A leucine in a surface loop of alkylmercury lyase, a bacterial enzyme that cleaves carbon–mercury bonds, offers a binder two kinds of hold: a nonpolar side chain to lean on and a backbone open to hydrogen bonds. The nanobody examined here is modelled using both. None of its variants has been made or assayed, and all structures and binding effects are predictions.

Target sequence: MAEQRGPRVELLWFQDCPNHQAARAMLGDLLSELAPGTTVEDVDASDPAVAEQNRFPGSPTIRIDGRDVDPSFRDPGDYTPRCRLYYTAEGLRGVPERAWVVSALRASLERRGHAVR

Starting nanobody: EVQLLESGGGEVQPGGSLRLSCAASGFTFSSSWMSWYRQAPGKQREWVSTIDHGGYSYYAESVKGRFTISRDNAKNTLYLQMSSLRAEDTAVYYCAKNKDDLVDYIDRPSAVDYWGQGTLVTVKP

Predicted starting complex, target first:
């Protein structure tokens, strides 16, 4: 079988939305704990062409293995660079829930560990 | 000095419409997130809607489909178009400038930097 590799982690962001700094910090903490050595692919979606190519739903967006970490995610169909708010049970937040990222990372690691066998 | 001056409140029948305005000054309006809140007598101030600097909007579930937030950056003015009004919409409505740090819960008064003085909306029984 192929060599072991970690989750594909993307952070998509837009310059005029400040929230990607907090999302980056959260990813750093989680990756150091759950998937050491995993790098974050930064995608600057401030350019509308990059936003279109990446189907950008707003800043910040976290993808694990190409999937949005928000379990209620639906493609907006309009990728104009903008801020993104997340509907959570406790209110609107400017970053994804930590638990969503943990779940996505664990699912990715399970698939990869299972596939290595 | 930051100033937020609301207008457009008044009395209206159930099912009616009103448009609220908020004239803003003393800050860079075009780069700021803006919100509407409301407070019924004896209740806590509650979030109604937020609009980002680029015009994308968010709504409390209780007003979705009935209220539209908008902004005119050339006039430094925030709007709330209210339709299909109900008795429970009776409140003082506040224009608000959000804090620049939007990481924590956005739909809470703690997310607000500056408040207007409010405009009363009364929906008759």
């Amino acid at each position: 079988m192929a060599e072991q590799r970690g989750p594909r982690v993307e952070l998509l962001w837009f310059q005029d939305c400040p929230n990607h700094q907090a999302a980056r910090a959260m990813l750093g903490d989680l990756l150091s704990e759950l998937a050491p050595g995993t790098t974050v692919e930064d995608v600057d979606a401030s350019d509308p062409a990059v936003a279109e190519q990446n189907r950008f739903p707003g800043s910040p967006t976290i993808r694990i293995d190409g999937r949005d970490v928000d379990p209620s995610f639906r493609d907006p169909g309009d990728y104009t660079p903008r801020c993104r708010l997340y509907y959570t049970a406790e209110g609107l937040r400017g970053v994804p829930e930590r638990a969503w990222v943990v779940s996505a990372l664990r699912a990715s690691l399970e698939r990869r560990g299972h596939a290595v066998r | 000095e930051v100033q937020l001056l609301e207008s457009g409140g008044g009395e209206v029948q159930p099912g009616g419409s009103l448009r609220l305005s908020c004239a803003a000054s003393g800050f860079t309006f075009s780069s700021s997130w803006m919100s509407w809140y409301r407070q019924a007598p004896g209740k806590q101030r509650e979030w109604v809607s937020t609009i980002d600097h680029g015009g994308y909007s968010y709504y409390a579930e209780s007003v979705k489909g009935r209220f539209t937030i908008s902004r005119d950056n050339a006039k430094n003015t925030l709007y709330l178009q209210m339709s299909s009004l109900r008795a429970e919409d009776t409140a003082v409505y506040y224009c608000a400038k959000n804090k620049d740090d939007l990481v924590d819960y956005i739909d809470r008064p703690s997310a607000v930097d500056y408040w207007g003085q409010g405009t009363l909306v009364t929906v008759k029984p």

Residues are numbered sequentially along each chain, with no antibody scheme, which makes that leucine target Leu92. The binder meets it with framework Trp47, CDR2 Tyr58, and CDR3 Ile106 and Asp107, while CDR1 Trp33 rests on nearby target Leu85. Each round makes replacements in the template, the best design so far, which at first is the starting nanobody.

Round 1 tries p.Trp33Phe/p.Tyr58Ile/p.Tyr105Met. Binder Trp33 covers target Leu85; Tyr58 hydrogen-bonds to that leucine's backbone and lies against target Leu85, Tyr87 and Leu92; and CDR3 Tyr105 spans target Glu90, Gly91 and Arg93. After these replacements, the binder is predicted to bind far more loosely. No reliable pose emerges. Lost aromatic surface is a plausible cause, but no single replacement can be blamed.

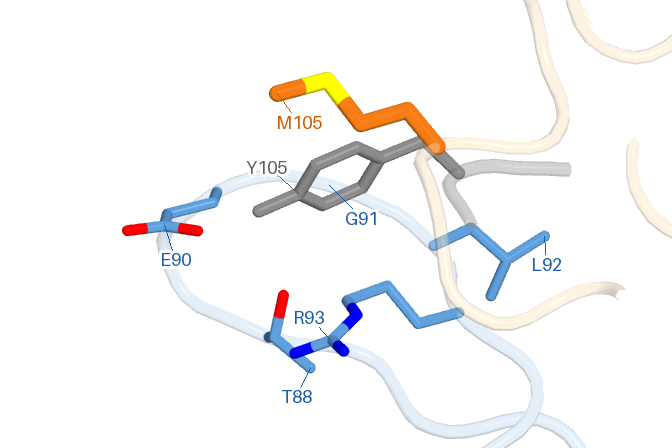
The p.Tyr105Met site, with the old side chain gray, the new one orange, and target residues including Glu90, Gly91 and Arg93 blue. Only one of the repeated predictions is pictured each time, with dashes for its possible hydrogen bonds; the discussion ignores those that don't recur across predictions.

Round 2 brings p.Tyr58Phe, removing the hydroxyl from the tyrosine that bonds to the backbone of target Leu85. Predicted affinity for the target worsens. Phenylalanine still touches target Leu85, but loses the hydrogen bond and the packing against target Tyr87 and Leu92. The hydroxyl probably both anchors the side chain and positions its ring.

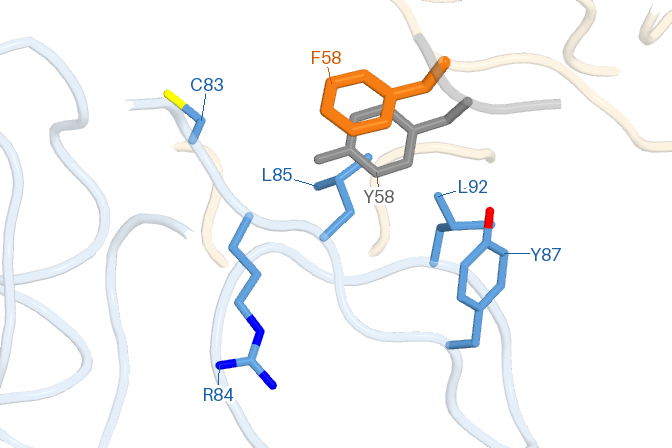
The p.Tyr58Phe site beside target Leu85, Tyr87 and Leu92.

For round 3, consider p.Asp104Phe, at a CDR3 aspartate that only grazes target Leu92, Arg93 and Gly94. It is expected to worsen binding. The variant cannot be placed with confidence, but a bulky, uncharged ring may suit the neighbourhood of target Arg93 less well than a small carboxylate does.

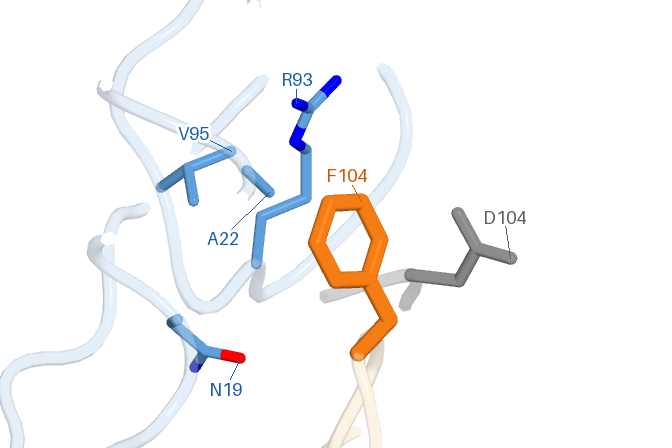
The p.Asp104Phe site with target Asn19, Ala22, Arg93 and Val95.

In round 4 the binder is altered by p.Tyr58Asp/p.Val103Tyr/p.Tyr105Arg. Its Tyr58 sits on target Leu85, Tyr87 and Leu92, its CDR3 Val103 brushes target Asn19 and Gly94, and its Tyr105 lies along target Glu90, Gly91 and Arg93. Its modelled grip is greatly loosened. There is no dependable pose to inspect, though a carboxylate among nonpolar side chains could be costly, as could an arginine beside target Arg93.

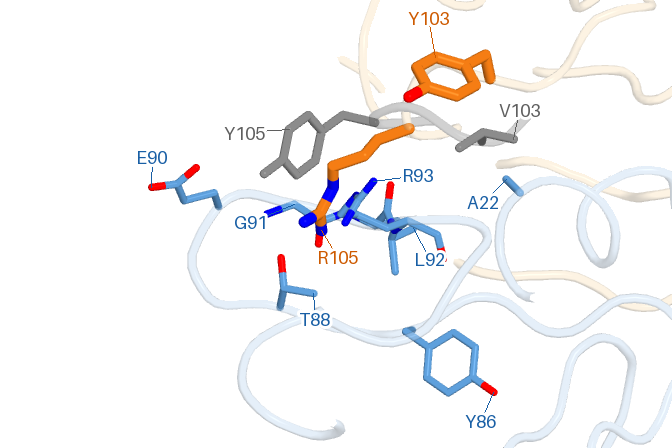
The p.Val103Tyr/p.Tyr105Arg sites, with the variant laid onto the template's pose, near target Ala22, Glu90 and Arg93.

Round 5 applies p.Tyr56Pro to the CDR2 tyrosine that rests on target Arg82. Against the template, this variant loses on predicted affinity. Proline still touches the arginine, so the contacts alone do not explain the loss. It may offer a poorer surface than a flat ring, or constrain the loop's backbone.

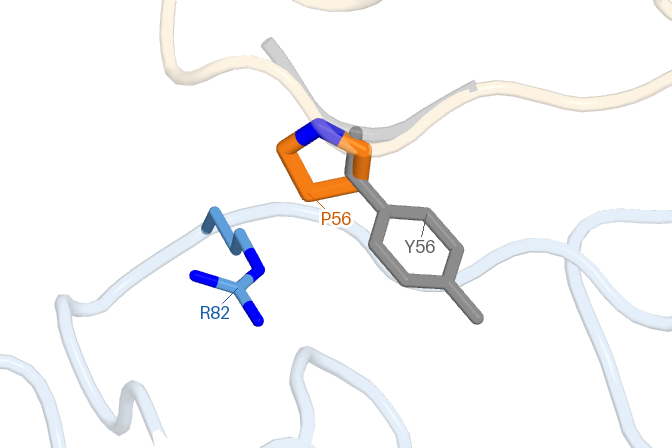
The p.Tyr56Pro site at target Arg82, with the old binder laid onto the new pose.

Round 6 combines p.Tyr56Gln/p.Arg108Tyr, changing the ring on target Arg82 and the CDR3 arginine that hydrogen-bonds to the backbone of target Glu90. With this pair, computed binding comes out much weaker than for the template, still the starting nanobody. The pose is uncertain, and disturbing either contact could be responsible.

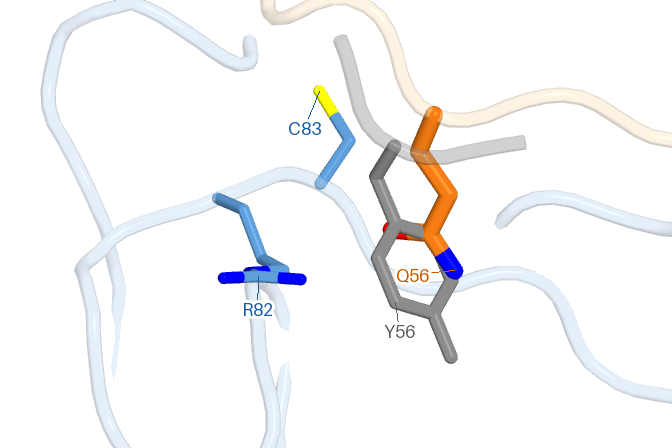
The p.Tyr56Gln site with target Arg82 and Cys83.

Round 7 introduces p.Tyr56His/p.Val103Tyr, at the ring on target Arg82 and the valine that skims target Asn19 and Gly94. After these replacements, the binder is predicted to bind tighter, and it becomes the template. Its His56 both packs against and hydrogen-bonds to target Arg82. Its Tyr103 reaches target Pro18 and Cys83 and bonds through its own backbone to target Asn19, while its Tyr105 stops packing on target Glu90. The longer reach, the new polar contacts, or both may account for the gain.

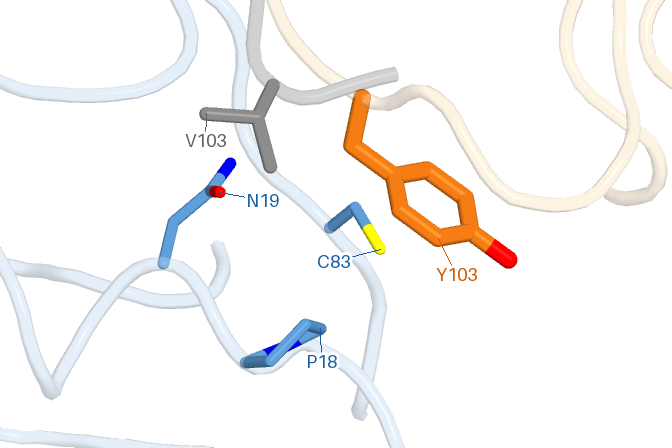
The p.Val103Tyr site with target Pro18, Asn19 and Cys83, the old binder laid onto the new pose.

Round 8 brings p.Ser57Thr/p.Tyr58Phe/p.Tyr103Asn. Binder Ser57, in CDR2, lightly touches target Tyr87, Tyr58 bonds to target Leu85, and Tyr103 covers target Pro18 and Cys83. Predicted affinity falls sharply. Thr57 makes no lasting contact, Phe58 keeps only its packing on target Leu85, and Asn103 hardly reaches the target. The hydroxyl loss seen in round 2 is probably compounded by losing the ring at binder position 103.

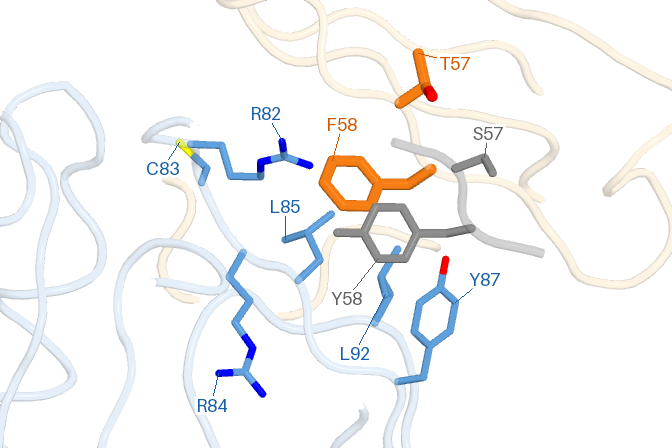
The p.Ser57Thr/p.Tyr58Phe sites facing target Leu85, Tyr87 and Leu92.

For round 9, consider p.Ser57Met/p.Tyr58Met/p.Tyr105Gly. Besides the serine near target Tyr87 and the tyrosine on target Leu85, it replaces binder Tyr105, which now hydrogen-bonds to target Glu90 and Arg93 and pairs backbones with target Leu92. The combination is expected to worsen binding greatly. No trustworthy pose results. Methionine lacks the tyrosine hydroxyl, and glycine gives up a side chain while adding flexibility, so both may contribute.

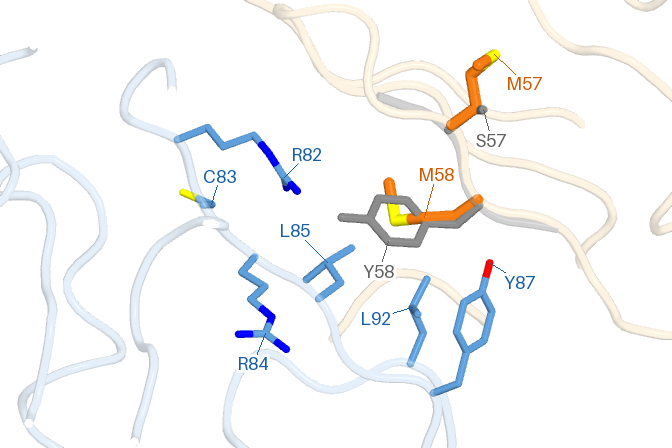
The p.Ser57Met/p.Tyr58Met sites, with the variant laid onto the template's pose, near target Arg82, Leu85 and Tyr87.

In round 10 the binder is altered by p.Tyr103Val alone, taking away the ring on target Pro18 and Cys83. Its predicted grip is thereby much loosened. Valine keeps the backbone bond to target Asn19 and settles against that residue and target Ala22. Elsewhere, binder Tyr59 and Lys64 lose contacts with target Tyr87, and binder Asp104 no longer packs against target Arg93. This isolates the value of Tyr103, whose ring appears to help seat the wider interface.

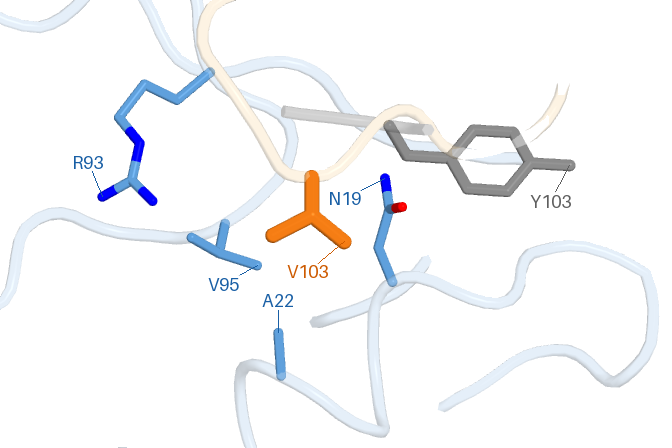
The p.Tyr103Val site near target Asn19 and Ala22, with the old binder laid onto the new pose.

Round 11 tries p.Tyr103Val/p.Ile106Leu, replacing that same ring along with the isoleucine that touches target Leu85 and Leu92 and pairs backbones with the latter. Against the template, the variant loses heavily on computed affinity. Binder Leu106 keeps those contacts and adds target Arg93, while Val103 meets target Ala22 and Arg93. Binder Asp104 loses its salt bridge to target Arg93 and its bond to target Gly94. Given round 10, the valine could well explain the decline.

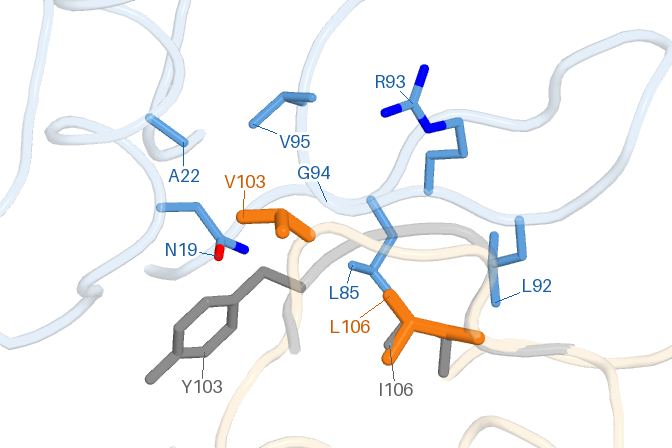
The p.Tyr103Val/p.Ile106Leu sites near target Ala22, Leu85, Leu92 and Arg93, with the old binder laid onto the new pose.

Round 12 applies p.Tyr58Glu/p.Tyr105Val to the tyrosine bonded to target Leu85 and the one bonded to target Glu90 and Arg93. With these replacements, predicted binding comes out far weaker than for the template. The complex cannot be modelled confidently. Glutamate would put charge beside the target's leucines, and valine's side chain cannot hydrogen-bond, so either may be at fault.

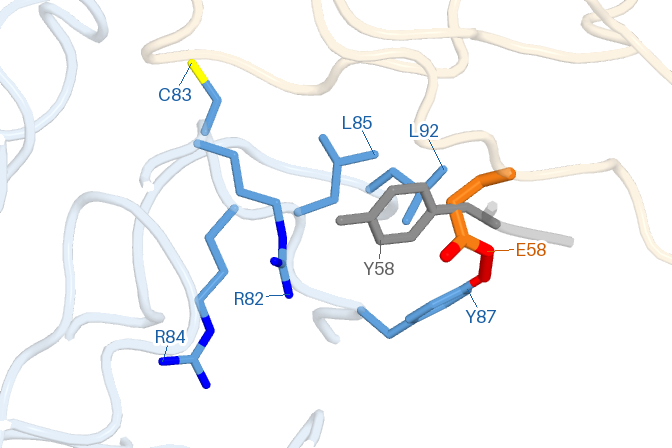
The p.Tyr58Glu site with target Arg82, Leu85, Tyr87 and Leu92.

Round 13 makes p.Ile106Leu by itself, at the residue lying against target Leu85 and Leu92. After this replacement, the binder is predicted to bind tighter, and it becomes the template. The new leucine retains the packing on target Leu85 and the backbone pairing with target Leu92, but no longer packs against the latter. These contacts do not explain the gain, though moving the side-chain branch away from the backbone may ease the fit. In round 11, any such benefit is apparently masked.

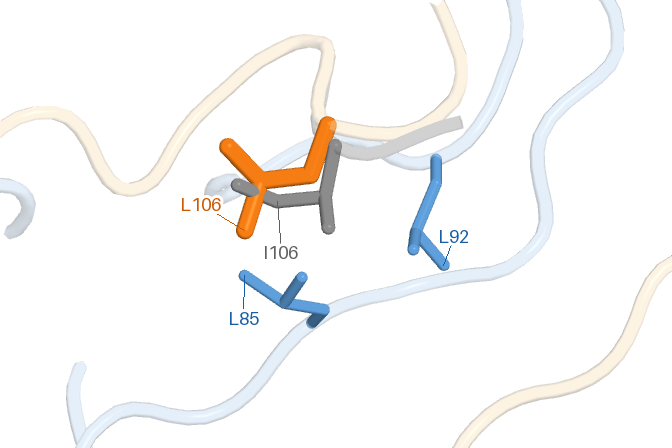
The p.Ile106Leu site beside target Leu85 and Leu92.

Round 14 brings p.Thr50Leu/p.His56Tyr/p.Asn98His. Binder Thr50 in CDR2 and Asn98 in CDR3 have no persistent target contact, while His56 bonds to target Arg82. Predicted affinity improves, and all three replacements enter the template. Leu50 now presses on target Leu85, Tyr56 lies against target Arg82 without the hydrogen bond, and His98 finds no steady partner on the target. Added nonpolar cover from Leu50 is a plausible reason, but no variant isolates it.

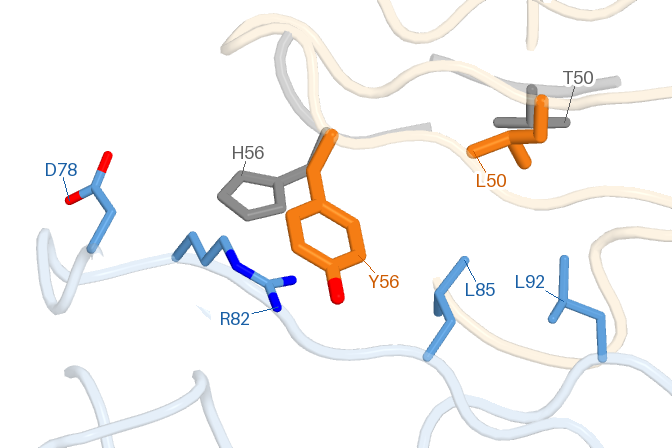
The p.Thr50Leu/p.His56Tyr sites with target Arg82, Leu85 and Leu92.

For round 15, consider p.Tyr56Phe/p.Asp107Met. Binder Tyr56 rests on target Arg82, while Asp107 lies against target Gly91 and Leu92 and bonds to the leucine's backbone. The pair is expected to worsen binding greatly. Phe56 stays on the arginine, but Met107 keeps only target Gly91 and the pose shifts. Despite new CDR3 contacts, binder Tyr58 loses its bonds to target Arg82 and Leu85, and binder Tyr59 its bond to target Tyr87. The missing carboxylate is the likelier cause, although the replacements are not tested separately.

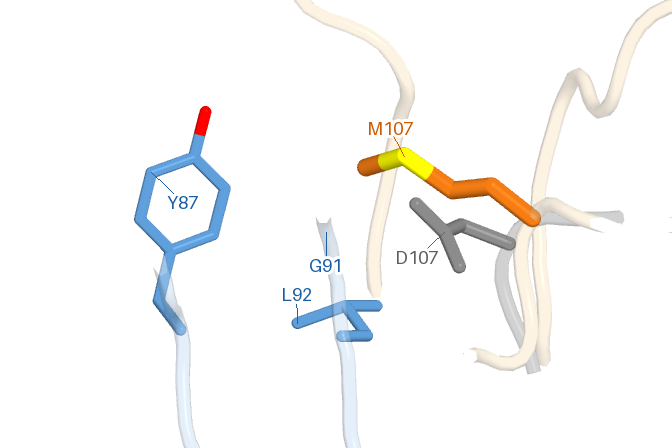
The p.Asp107Met site with target Tyr87, Gly91 and Leu92.

The best design overall is the template from round 14, predicted to bind far better than the start. It carries p.Thr50Leu/p.Asn98His/p.Val103Tyr/p.Ile106Leu, with position 56 back at tyrosine.

Final nanobody: EVQLLESGGGEVQPGGSLRLSCAASGFTFSSSWMSWYRQAPGKQREWVSLIDHGGYSYYAESVKGRFTISRDNAKNTLYLQMSSLRAEDTAVYYCAKHKDDLYDYLDRPSAVDYWGQGTLVTVKP

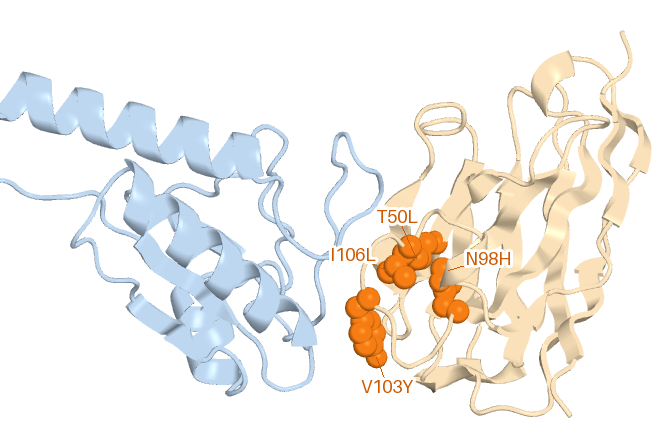
The whole final complex, with the target pale blue, the binder pale orange, and side chains that differ from the start as orange spheres.

The predictions favor a binder that covers target Leu85 and Leu92 with nonpolar surface while hydrogen-bonding to their backbones. Binder Trp33, Trp47, Leu50 and Leu106 supply much of the cover, and Tyr58 serves both purposes with its ring and hydroxyl. At the edges, the models favor a large aromatic side chain at binder position 103, reaching target Pro18, and a flat ring at position 56 against target Arg82. CDR3 provides the polar complement: Asp104 pairs with target Arg93, Tyr105 bonds to target Glu90 and Arg93, and Asp107 and Arg108 hold the target's backbone.

Single replacements argue against phenylalanine at binder position 58 or 104, proline at 56 and valine at 103. Combined replacements add less certain warnings against an acid at 58, against giving up Tyr105, and against removing the side chains at 107 and 108 that bond to the target's backbone.